Client: My starting design is a 92-residue minibinder against a bacterial Smr/MutS family protein. How does it sit?

Target sequence: MSKGHLQIDARIDLHGRRVADAHQAVHDFLKRAHGEGACVVLIVTGKGGARPGTGSAFSDGEIGILRRQAPLWLADPRLRHVVAAFGEASPTHGGAGALYVRLRRR

Starting design: MNERWISPDGLIEVMRYLIKNSDLSEETKRLLRELIRVFENGEPYEVVQRLSRKIRRELEKSGISEEEFYRRYYGSPSRANFLLLHDLIYFN

The two are predicted to dock like this:
């Protein structure tokens, strides 16, 4: 039942956000989820595929930046009492375009 | 799953491992000790960015390129936490 399966208590989707806005949004989301007692949350960044409306096979700009930067934001020392661990999500939950975050107990 | 999990404590363990076990310069090791204290004290992220840039500069002064840093130090004690440290140094 619980082996290898994570139940997601909350999620935030960062796609389409400017990088600076996404950093603040992640910070606020994690503090709120932690205060509400969430155990595992999902942060969706996107895989760096084609942007909506471009018509091209790919634009790596902002989506690639979010994917690289989100792990760094999770290491923020001010979140050390909130974030216990994080890692790439399973393919069902977005794979390389998303992160599972295990939160510390309140 | 194990090699993909990153944690703040695991990041500190990688830094402690490098301080104890690597051939990094004494100044690089001093800066890593400072960064550990930043994490332990819960200091603002901007302090992490500043120290990370100093570490990058010190590695360059020591003749250690980004590729060489990866090649020499990747994998111990944790691949995933090492990669986070690498990205803190080179992408801040």
């Amino acid at each position: 039942m619980s082996k290898g399966h994570l139940q997601i208590d909350a999620r935030i989707d960062l796609h389409g956000r400017r990088v600076a806005d996404a950093h603040q949004a992640v910070h606020d989301f994690l503090k709120r989820a932690h205060g509400e007692g969430a155990c595992v949350v999902l942060i969706v960044t996107g895989k760096g595929g084609a942007r909506p409306g471009t018509g091209s096979a790919f634009s790596d700009g902002e989506i690639g930046i979010l994917r690289r930067q989100a792990p760094l934001w999770l290491a923020d020392p001010r979140l050390r009492h909130v974030v216990a661990a994080f890692g790439e999500a399973s393919p069902t939950h977005g794979g390389a375009g998303a992160l599972y975050v295990r939160l510390r107990r309140r | 799953m194990n090699e993909r999990w990153i944690s703040p404590d695991g990041l500190i363990e990688v830094m402690r491992y490098l301080i104890k076990n690597s051939d990094l310069s004494e100044e690089t090791k001093r800066l890593l000790r400072e960064l550990i204290r930043v994490f332990e004290n819960g200091e603002p992220y901007e302090v992490v960015q500043r120290l990370s840039r100093k570490i990058r500069r010190e590695l360059e002064k020591s003749g250690i390129s980004e590729e060489e840093f990866y090649r020499r130090y990747y994998g111990s004690p944790s691949r995933a936490n090492f990669l986070l440290l690498h990205d803190l140094i080179y992408f801040n």

Consultant: All the structures and outcomes here are computed predictions about the interface, not measurements. The binder's opening loop runs along a target strand, where binder Ile6 pairs backbones with target Phe86 and binder Trp5 lies over target Ala85 and Tyr100. Binder Asp9 forms salt bridges with target Arg80 and Arg104. From its helices, the binder's Phe39, Tyr45, Val48, Leu84, Leu88 and Phe91 cover the target between Arg68 and Pro77. Each mutant is compared with the parent, the best design so far.

Client: Estimate whether changing binder proline 8 to isoleucine improves, impairs or maintains binding.

Consultant: It likely improves it. In the first helix, proline rests against target Arg80 alone, while isoleucine also reaches target Ala75, and binder Leu84 gains contact with target Phe86. The extra nonpolar packing may help, as may losing proline's rigid ring. This mutant becomes the parent.

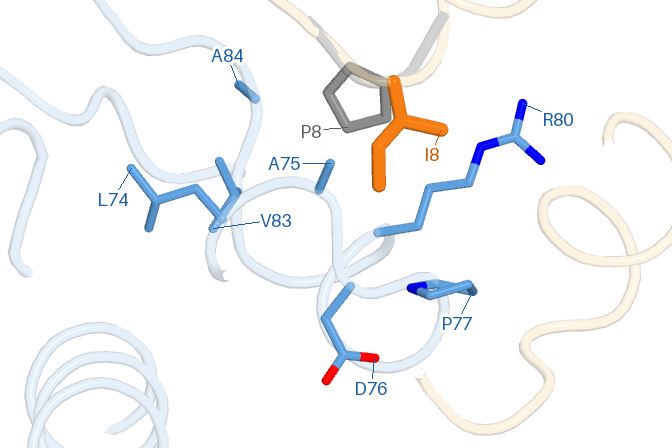
Proline 8 to isoleucine near target Ala75 and Arg80, with the old side chain gray, the new one orange and target residues blue. The close-ups each come from a single predicted structure, whose polar contacts are dashed; the discussion ignores those that don't recur across predictions.

Client: Could glycine 42 to leucine, with glutamate 43 to phenylalanine, give the binder a tighter hold?

Consultant: No, the predicted hold stays similar. In this binder loop, Leu42 settles against target Pro77 and Arg80 and hydrogen-bonds through its backbone to target Arg78, while position 43 remains peripheral. The added contacts bring no clear benefit, and the parent stays.

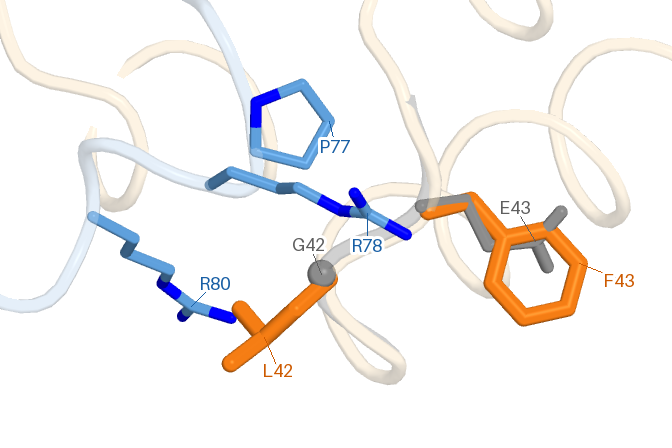
Glycine 42 to leucine and glutamate 43 to phenylalanine beside target Pro77, Arg78 and Arg80.

Client: Would a mutant with isoleucine 6 to arginine and phenylalanine 91 to leucine bind less well than the parent?

Consultant: No, it is predicted to bind better. Binder Arg6 keeps the backbone pairing and packing with target Phe86. In the fifth helix, Leu91 retains the backbone hydrogen bond to target Gln69 and packs against target Arg68, which Phe91 does not do in the parent. Binder Leu84 shifts from target Pro71 and Leu72 to Ala75, which binder Phe39 leaves. Neither mutation can take sole credit, and both pass into the new parent.

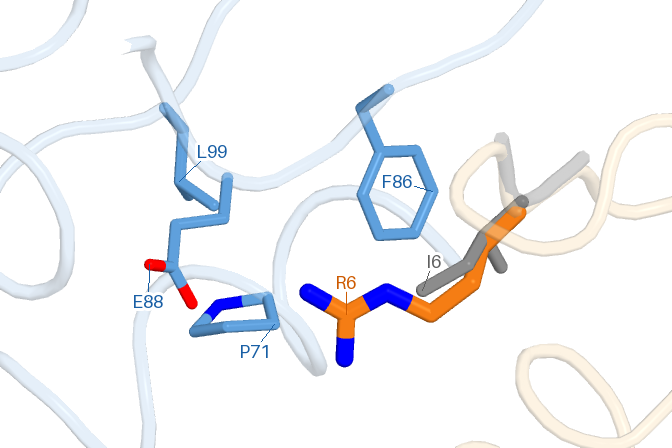
Isoleucine 6 to arginine near target Pro71, Phe86 and Glu88.

Client: If we change arginine 6 to glutamine and leucine 91 to alanine, do we lose affinity?

Consultant: No, predicted affinity is kept. Binder Ala91 is too short to pack on target Arg68, but the backbone bonds at both positions survive. That suggests neither the charge at 6 nor the bulk at 91 is essential. The parent is unchanged.

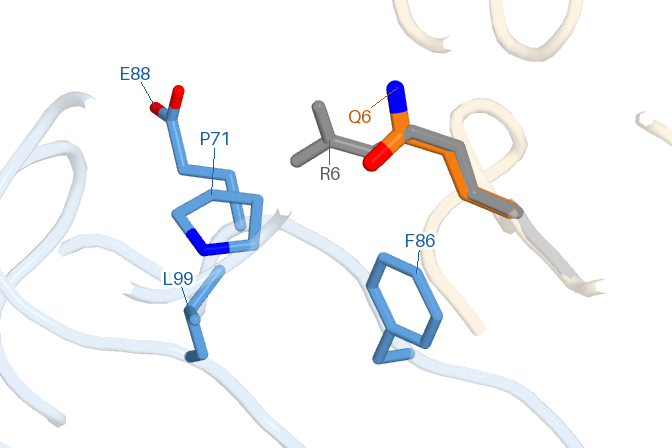
Arginine 6 to glutamine near target Phe86 and Glu88.

Client: What is your estimate for glutamate 43 to glutamine with leucine 88 to methionine?

Consultant: They likely maintain binding. Binder position 43 only grazes the target, charged or neutral. In the fifth helix, Met88 gives up leucine's packing on target Leu72, so that contact appears dispensable. Neither mutation is adopted.

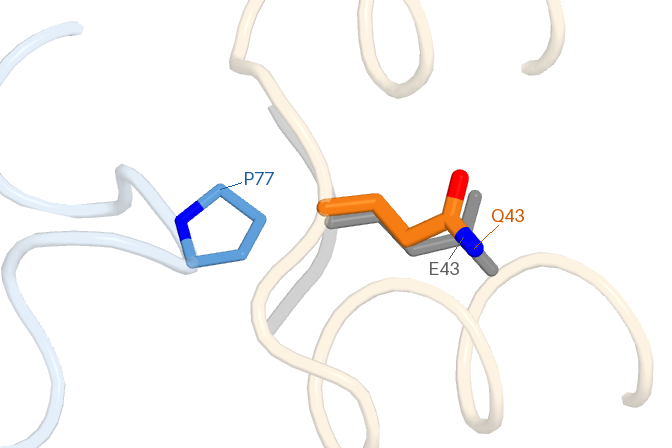
Glutamate 43 to glutamine beside target Pro77.

Client: Could phenylalanine 39 to glutamate and proline 44 to glutamate tighten the hold?

Consultant: No, the modelled hold is similar. The binder's second helix loses its aromatic contact with target Pro77, and binder Leu84 leaves target Ala75, while Glu44 in the loop adds a salt bridge to target Arg78. Gain and loss may cancel, so the parent stands.

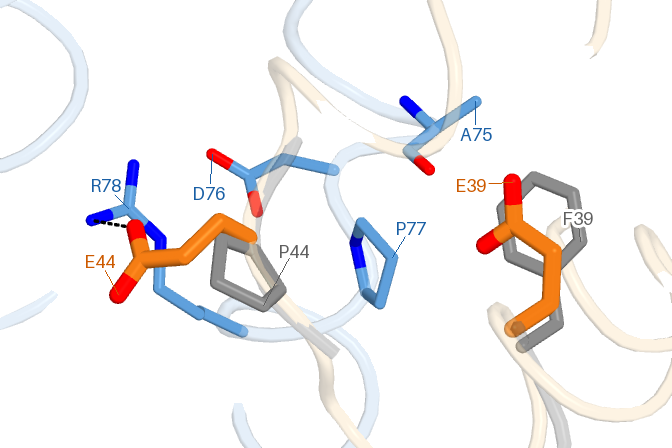
Phenylalanine 39 to glutamate and proline 44 to glutamate near target Pro77 and Arg78.

Client: Would the isoleucine 8 to valine mutant bind less well?

Consultant: No, it is expected to bind about as well. Valine is one carbon smaller, yet still meets target Ala75 and Arg80, although binder Leu84 slips off that alanine. A smaller branched side chain seems sufficient, but the parent keeps Ile8.

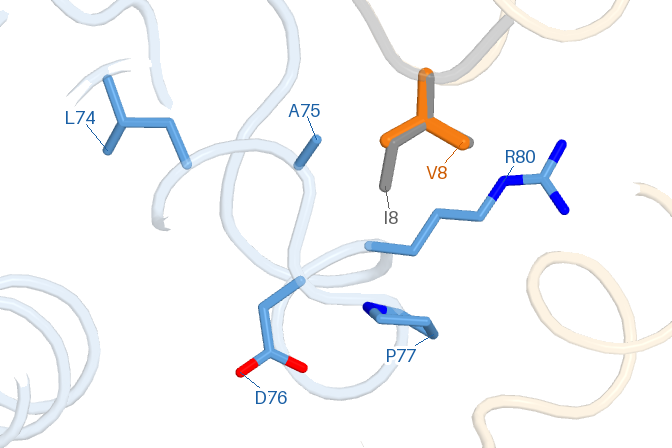
Isoleucine 8 to valine near target Ala75 and Arg80.

Client: Do we lose affinity with arginine 4 to glutamine and aspartate 87 to asparagine?

Consultant: No, computed affinity holds. In the parent, binder Arg4 forms a salt bridge with target Glu88, which neutral glutamine loses, apparently at little cost. Binder position 87 merely brushes target Leu72 either way. The parent stays.

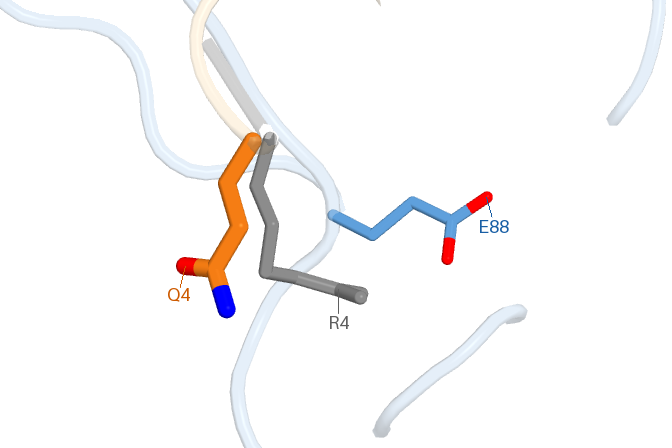
Arginine 4 to glutamine beside target Glu88.

Client: Estimate the effect of proline 44 to tryptophan with asparagine 92 to histidine.

Consultant: Binding is likely maintained. Binder Trp44 leans on target Arg78 just as proline does, so its large ring finds no new partner. Position 92, the binder's tip, stays marginal, and binder Trp5 picks up target Gly87. Neither mutation carries forward.

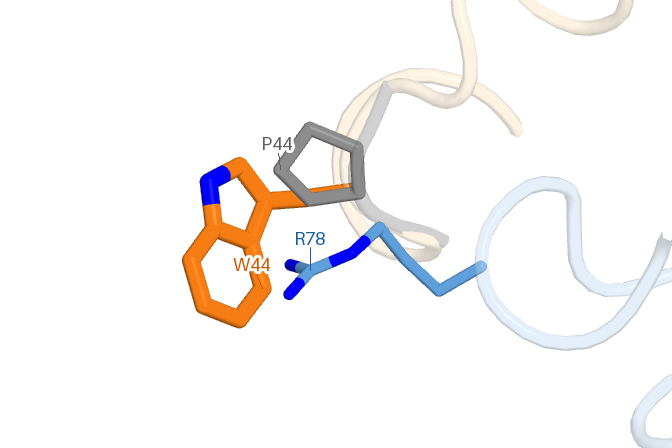
Proline 44 to tryptophan beside target Arg78.

Client: Could arginine 6 to lysine, with glutamate 40 to methionine, give a tighter hold?

Consultant: No, the predicted hold is much the same. Binder Lys6 preserves the positive charge and both interactions with target Phe86, while position 40, in the second helix, hardly reaches target Arg80 with either residue. The parent remains.

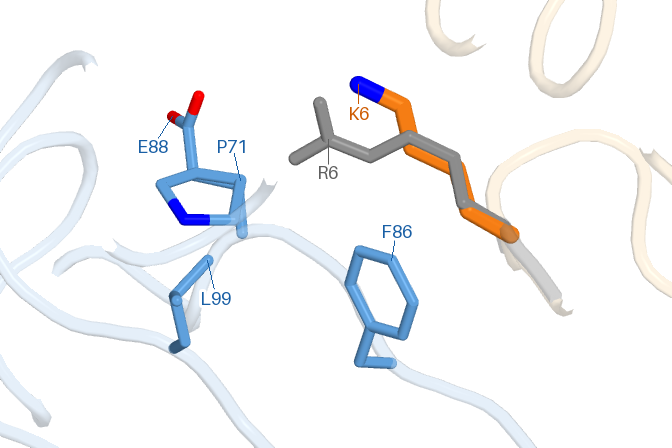
Arginine 6 to lysine near target Phe86 and Glu88.

Client: Would tryptophan 5 to phenylalanine make the binder bind less well?

Consultant: No, it is predicted to do about as well. The smaller ring still covers target Ala85 and Phe86 but loses target Tyr100, and binder Ser7 loses its contact with target Ala85. Tryptophan's longer reach seems optional, though the parent retains it.

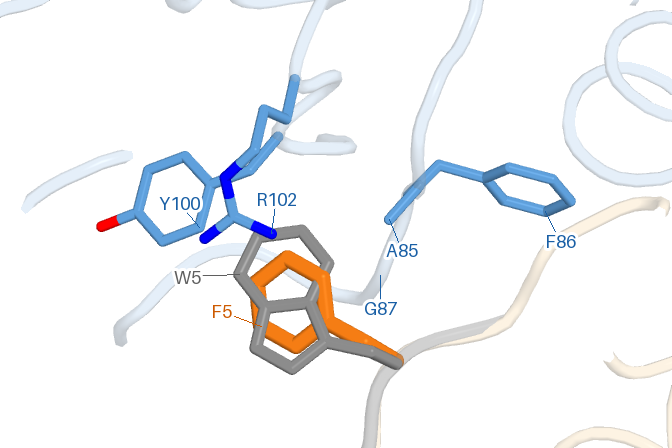
Tryptophan 5 to phenylalanine near target Ala85, Phe86 and Tyr100.

Client: If we change serine 22 to proline, does affinity fall?

Consultant: No, modelled affinity is kept. This binder loop position makes no lasting contact with the target as either residue, and seems to tolerate proline's stiffness. The parent is unchanged.

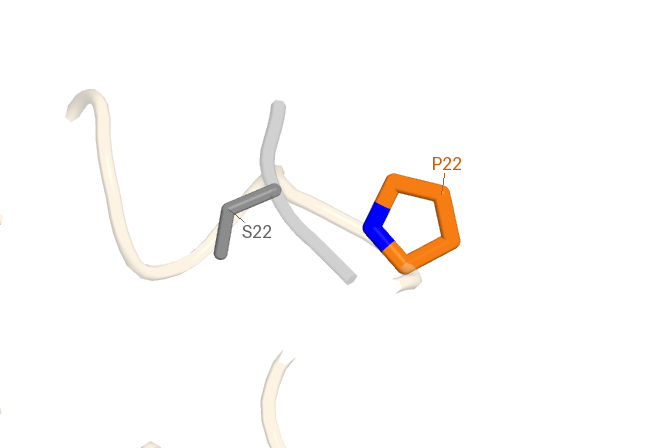
Serine 22 to proline, with the old binder laid onto the new pose and no target residue close enough to draw.

Client: Does serine 7 to phenylalanine improve, impair or maintain binding?

Consultant: It likely impairs it severely. Binder Ser7 tucks against target Ala85, right beside the backbone pairing. The mutant has no reliably predicted placement, so its contacts are unknown, but a bulky ring plausibly cannot fit so close to the strand. Serine stays.

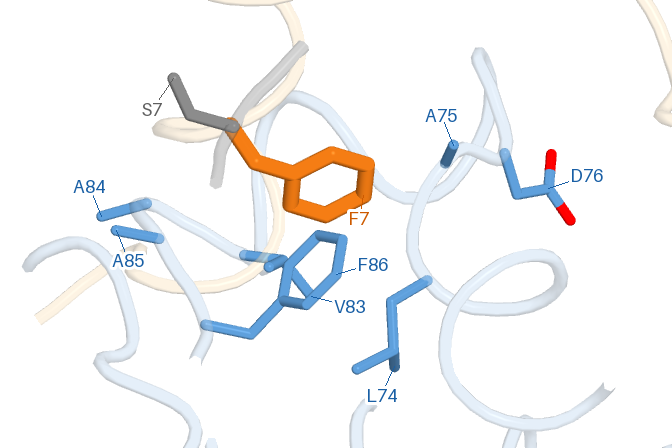
Serine 7 to phenylalanine, laid onto the parent's pose, near target Ala75, Ala84, Ala85 and Phe86.

Client: Could leucine 91 to isoleucine strengthen the hold?

Consultant: No, a similar hold is expected. Binder Ile91 keeps target Arg68 and adds target Leu72, but loses the backbone hydrogen bond to target Gln69. Binder Phe39 also regains target Ala75. This looks like an even trade, and Leu91 remains.

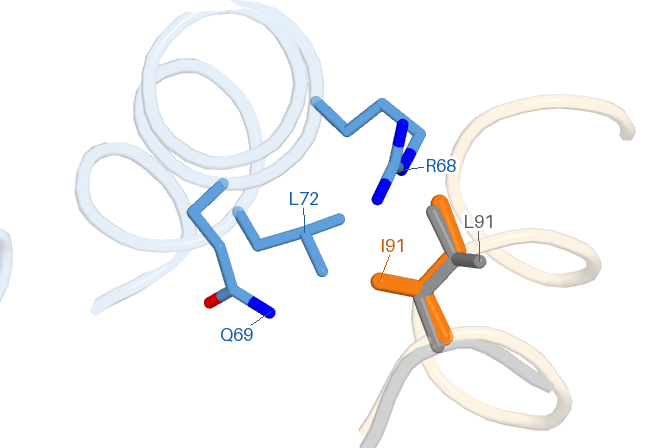
Leucine 91 to isoleucine near target Arg68, Gln69 and Leu72.

Client: Would the isoleucine 8 to aspartate mutant bind less well than the parent?

Consultant: Yes, far less well in the prediction. Binder Asp8 still touches target Arg80, but forms no salt bridge and loses target Ala75. Binder Phe39 gains that alanine and binder Leu84 gains target Pro71 and Leu72, without making up the loss. Putting a charge where a hydrocarbon packs probably costs too much in shed water. Ile8 stays.

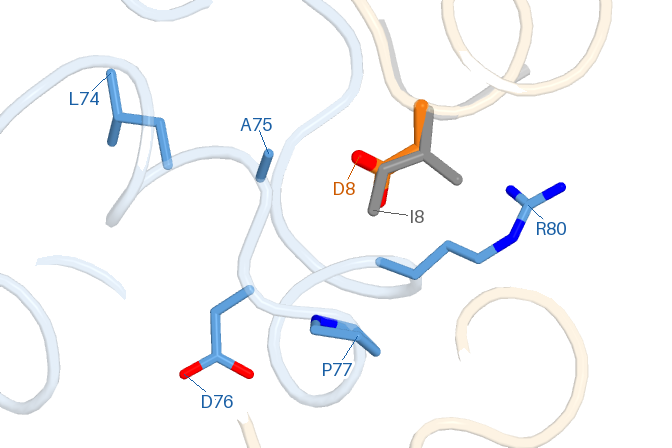
Isoleucine 8 to aspartate near target Ala75, Asp76 and Arg80.

Client: If we make tryptophan 5 to leucine and glutamate 43 to aspartate, do we lose affinity?

Consultant: No, predicted affinity is preserved. Binder Leu5 keeps target Ala85 while losing target Phe86 and Tyr100, so an aromatic ring seems unnecessary here. Binder Asp43 remains at the fringe. The parent stands.

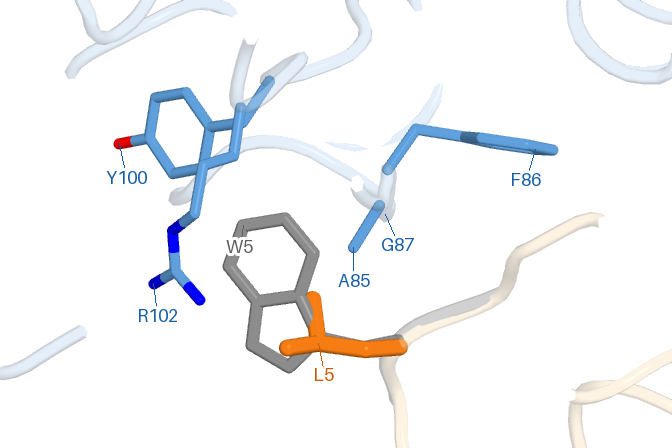
Tryptophan 5 to leucine near target Ala85, Phe86 and Tyr100.

Client: Estimate what isoleucine 8 to alanine and aspartate 9 to asparagine do together.

Consultant: They likely maintain binding. Binder Ala8 touches only target Arg80, and binder Asn9 exchanges both salt bridges for a hydrogen bond to that arginine. Binder Leu84 moves from target Ala75 to Pro71, while binder Trp5 gains target Gly87 and binder Phe39 gains target Arg80, which may compensate. Since alanine also loses target Ala75, the trouble with Asp8 is more likely its charge. The parent is kept.

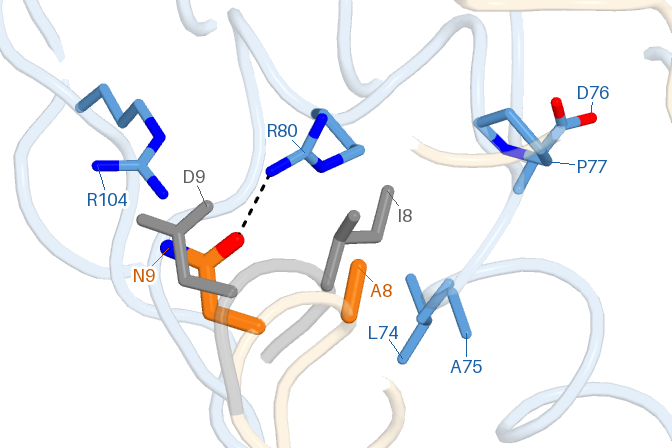
Isoleucine 8 to alanine and aspartate 9 to asparagine near target Ala75, Arg80 and Arg104.

Client: Could arginine 6 to phenylalanine, with glutamate 40 to glutamine, give a tighter hold?

Consultant: No, a looser hold is predicted. Binder Phe6 keeps both interactions with target Phe86 and adds target Gly87, while binder position 40 stays marginal. The contacts do not explain the decline. The site may prefer a flexible polar chain at 6, but the two mutations cannot be separated, and neither is adopted.

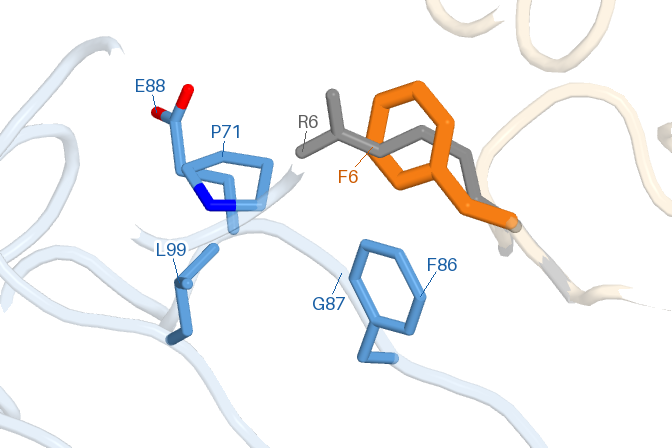
Arginine 6 to phenylalanine near target Phe86, Gly87 and Glu88.

Client: Which design is best overall?

Consultant: The one carrying proline 8 to isoleucine, isoleucine 6 to arginine and phenylalanine 91 to leucine. It is predicted to bind far better than the start, with a confidently modelled interface.

Final design: MNERWRSIDGLIEVMRYLIKNSDLSEETKRLLRELIRVFENGEPYEVVQRLSRKIRRELEKSGISEEEFYRRYYGSPSRANFLLLHDLIYLN

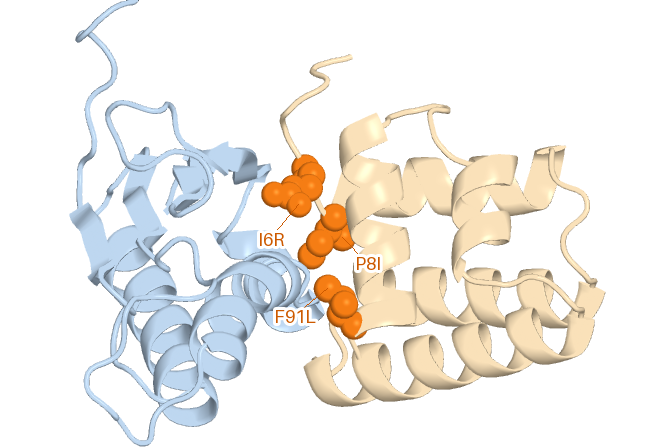
The whole final complex, with the target pale blue, the binder pale orange and side chains that differ from the start as orange spheres.

Client: So what does this target want from a binder?

Consultant: The predictions favor backbone pairing with target Phe86 through binder position 6, where arginine, lysine and glutamine all serve. They favor small serine at 7 against target Ala85, and a nonpolar side chain such as isoleucine or valine at 8, facing target Ala75 and Arg80. Position 5 accepts tryptophan, phenylalanine or leucine, and 91, near target Arg68, accepts leucine, isoleucine or alanine.

Binder Tyr45, Val48 and Leu84 provide further packing, though their requirements are untested. The salt bridges from binder positions 4 and 9 appear negotiable, and changes at 42 to 44 offer no clear gain. The predictions argue against bulk at 7, a negative charge at 8 and, less certainly, an aromatic ring at 6.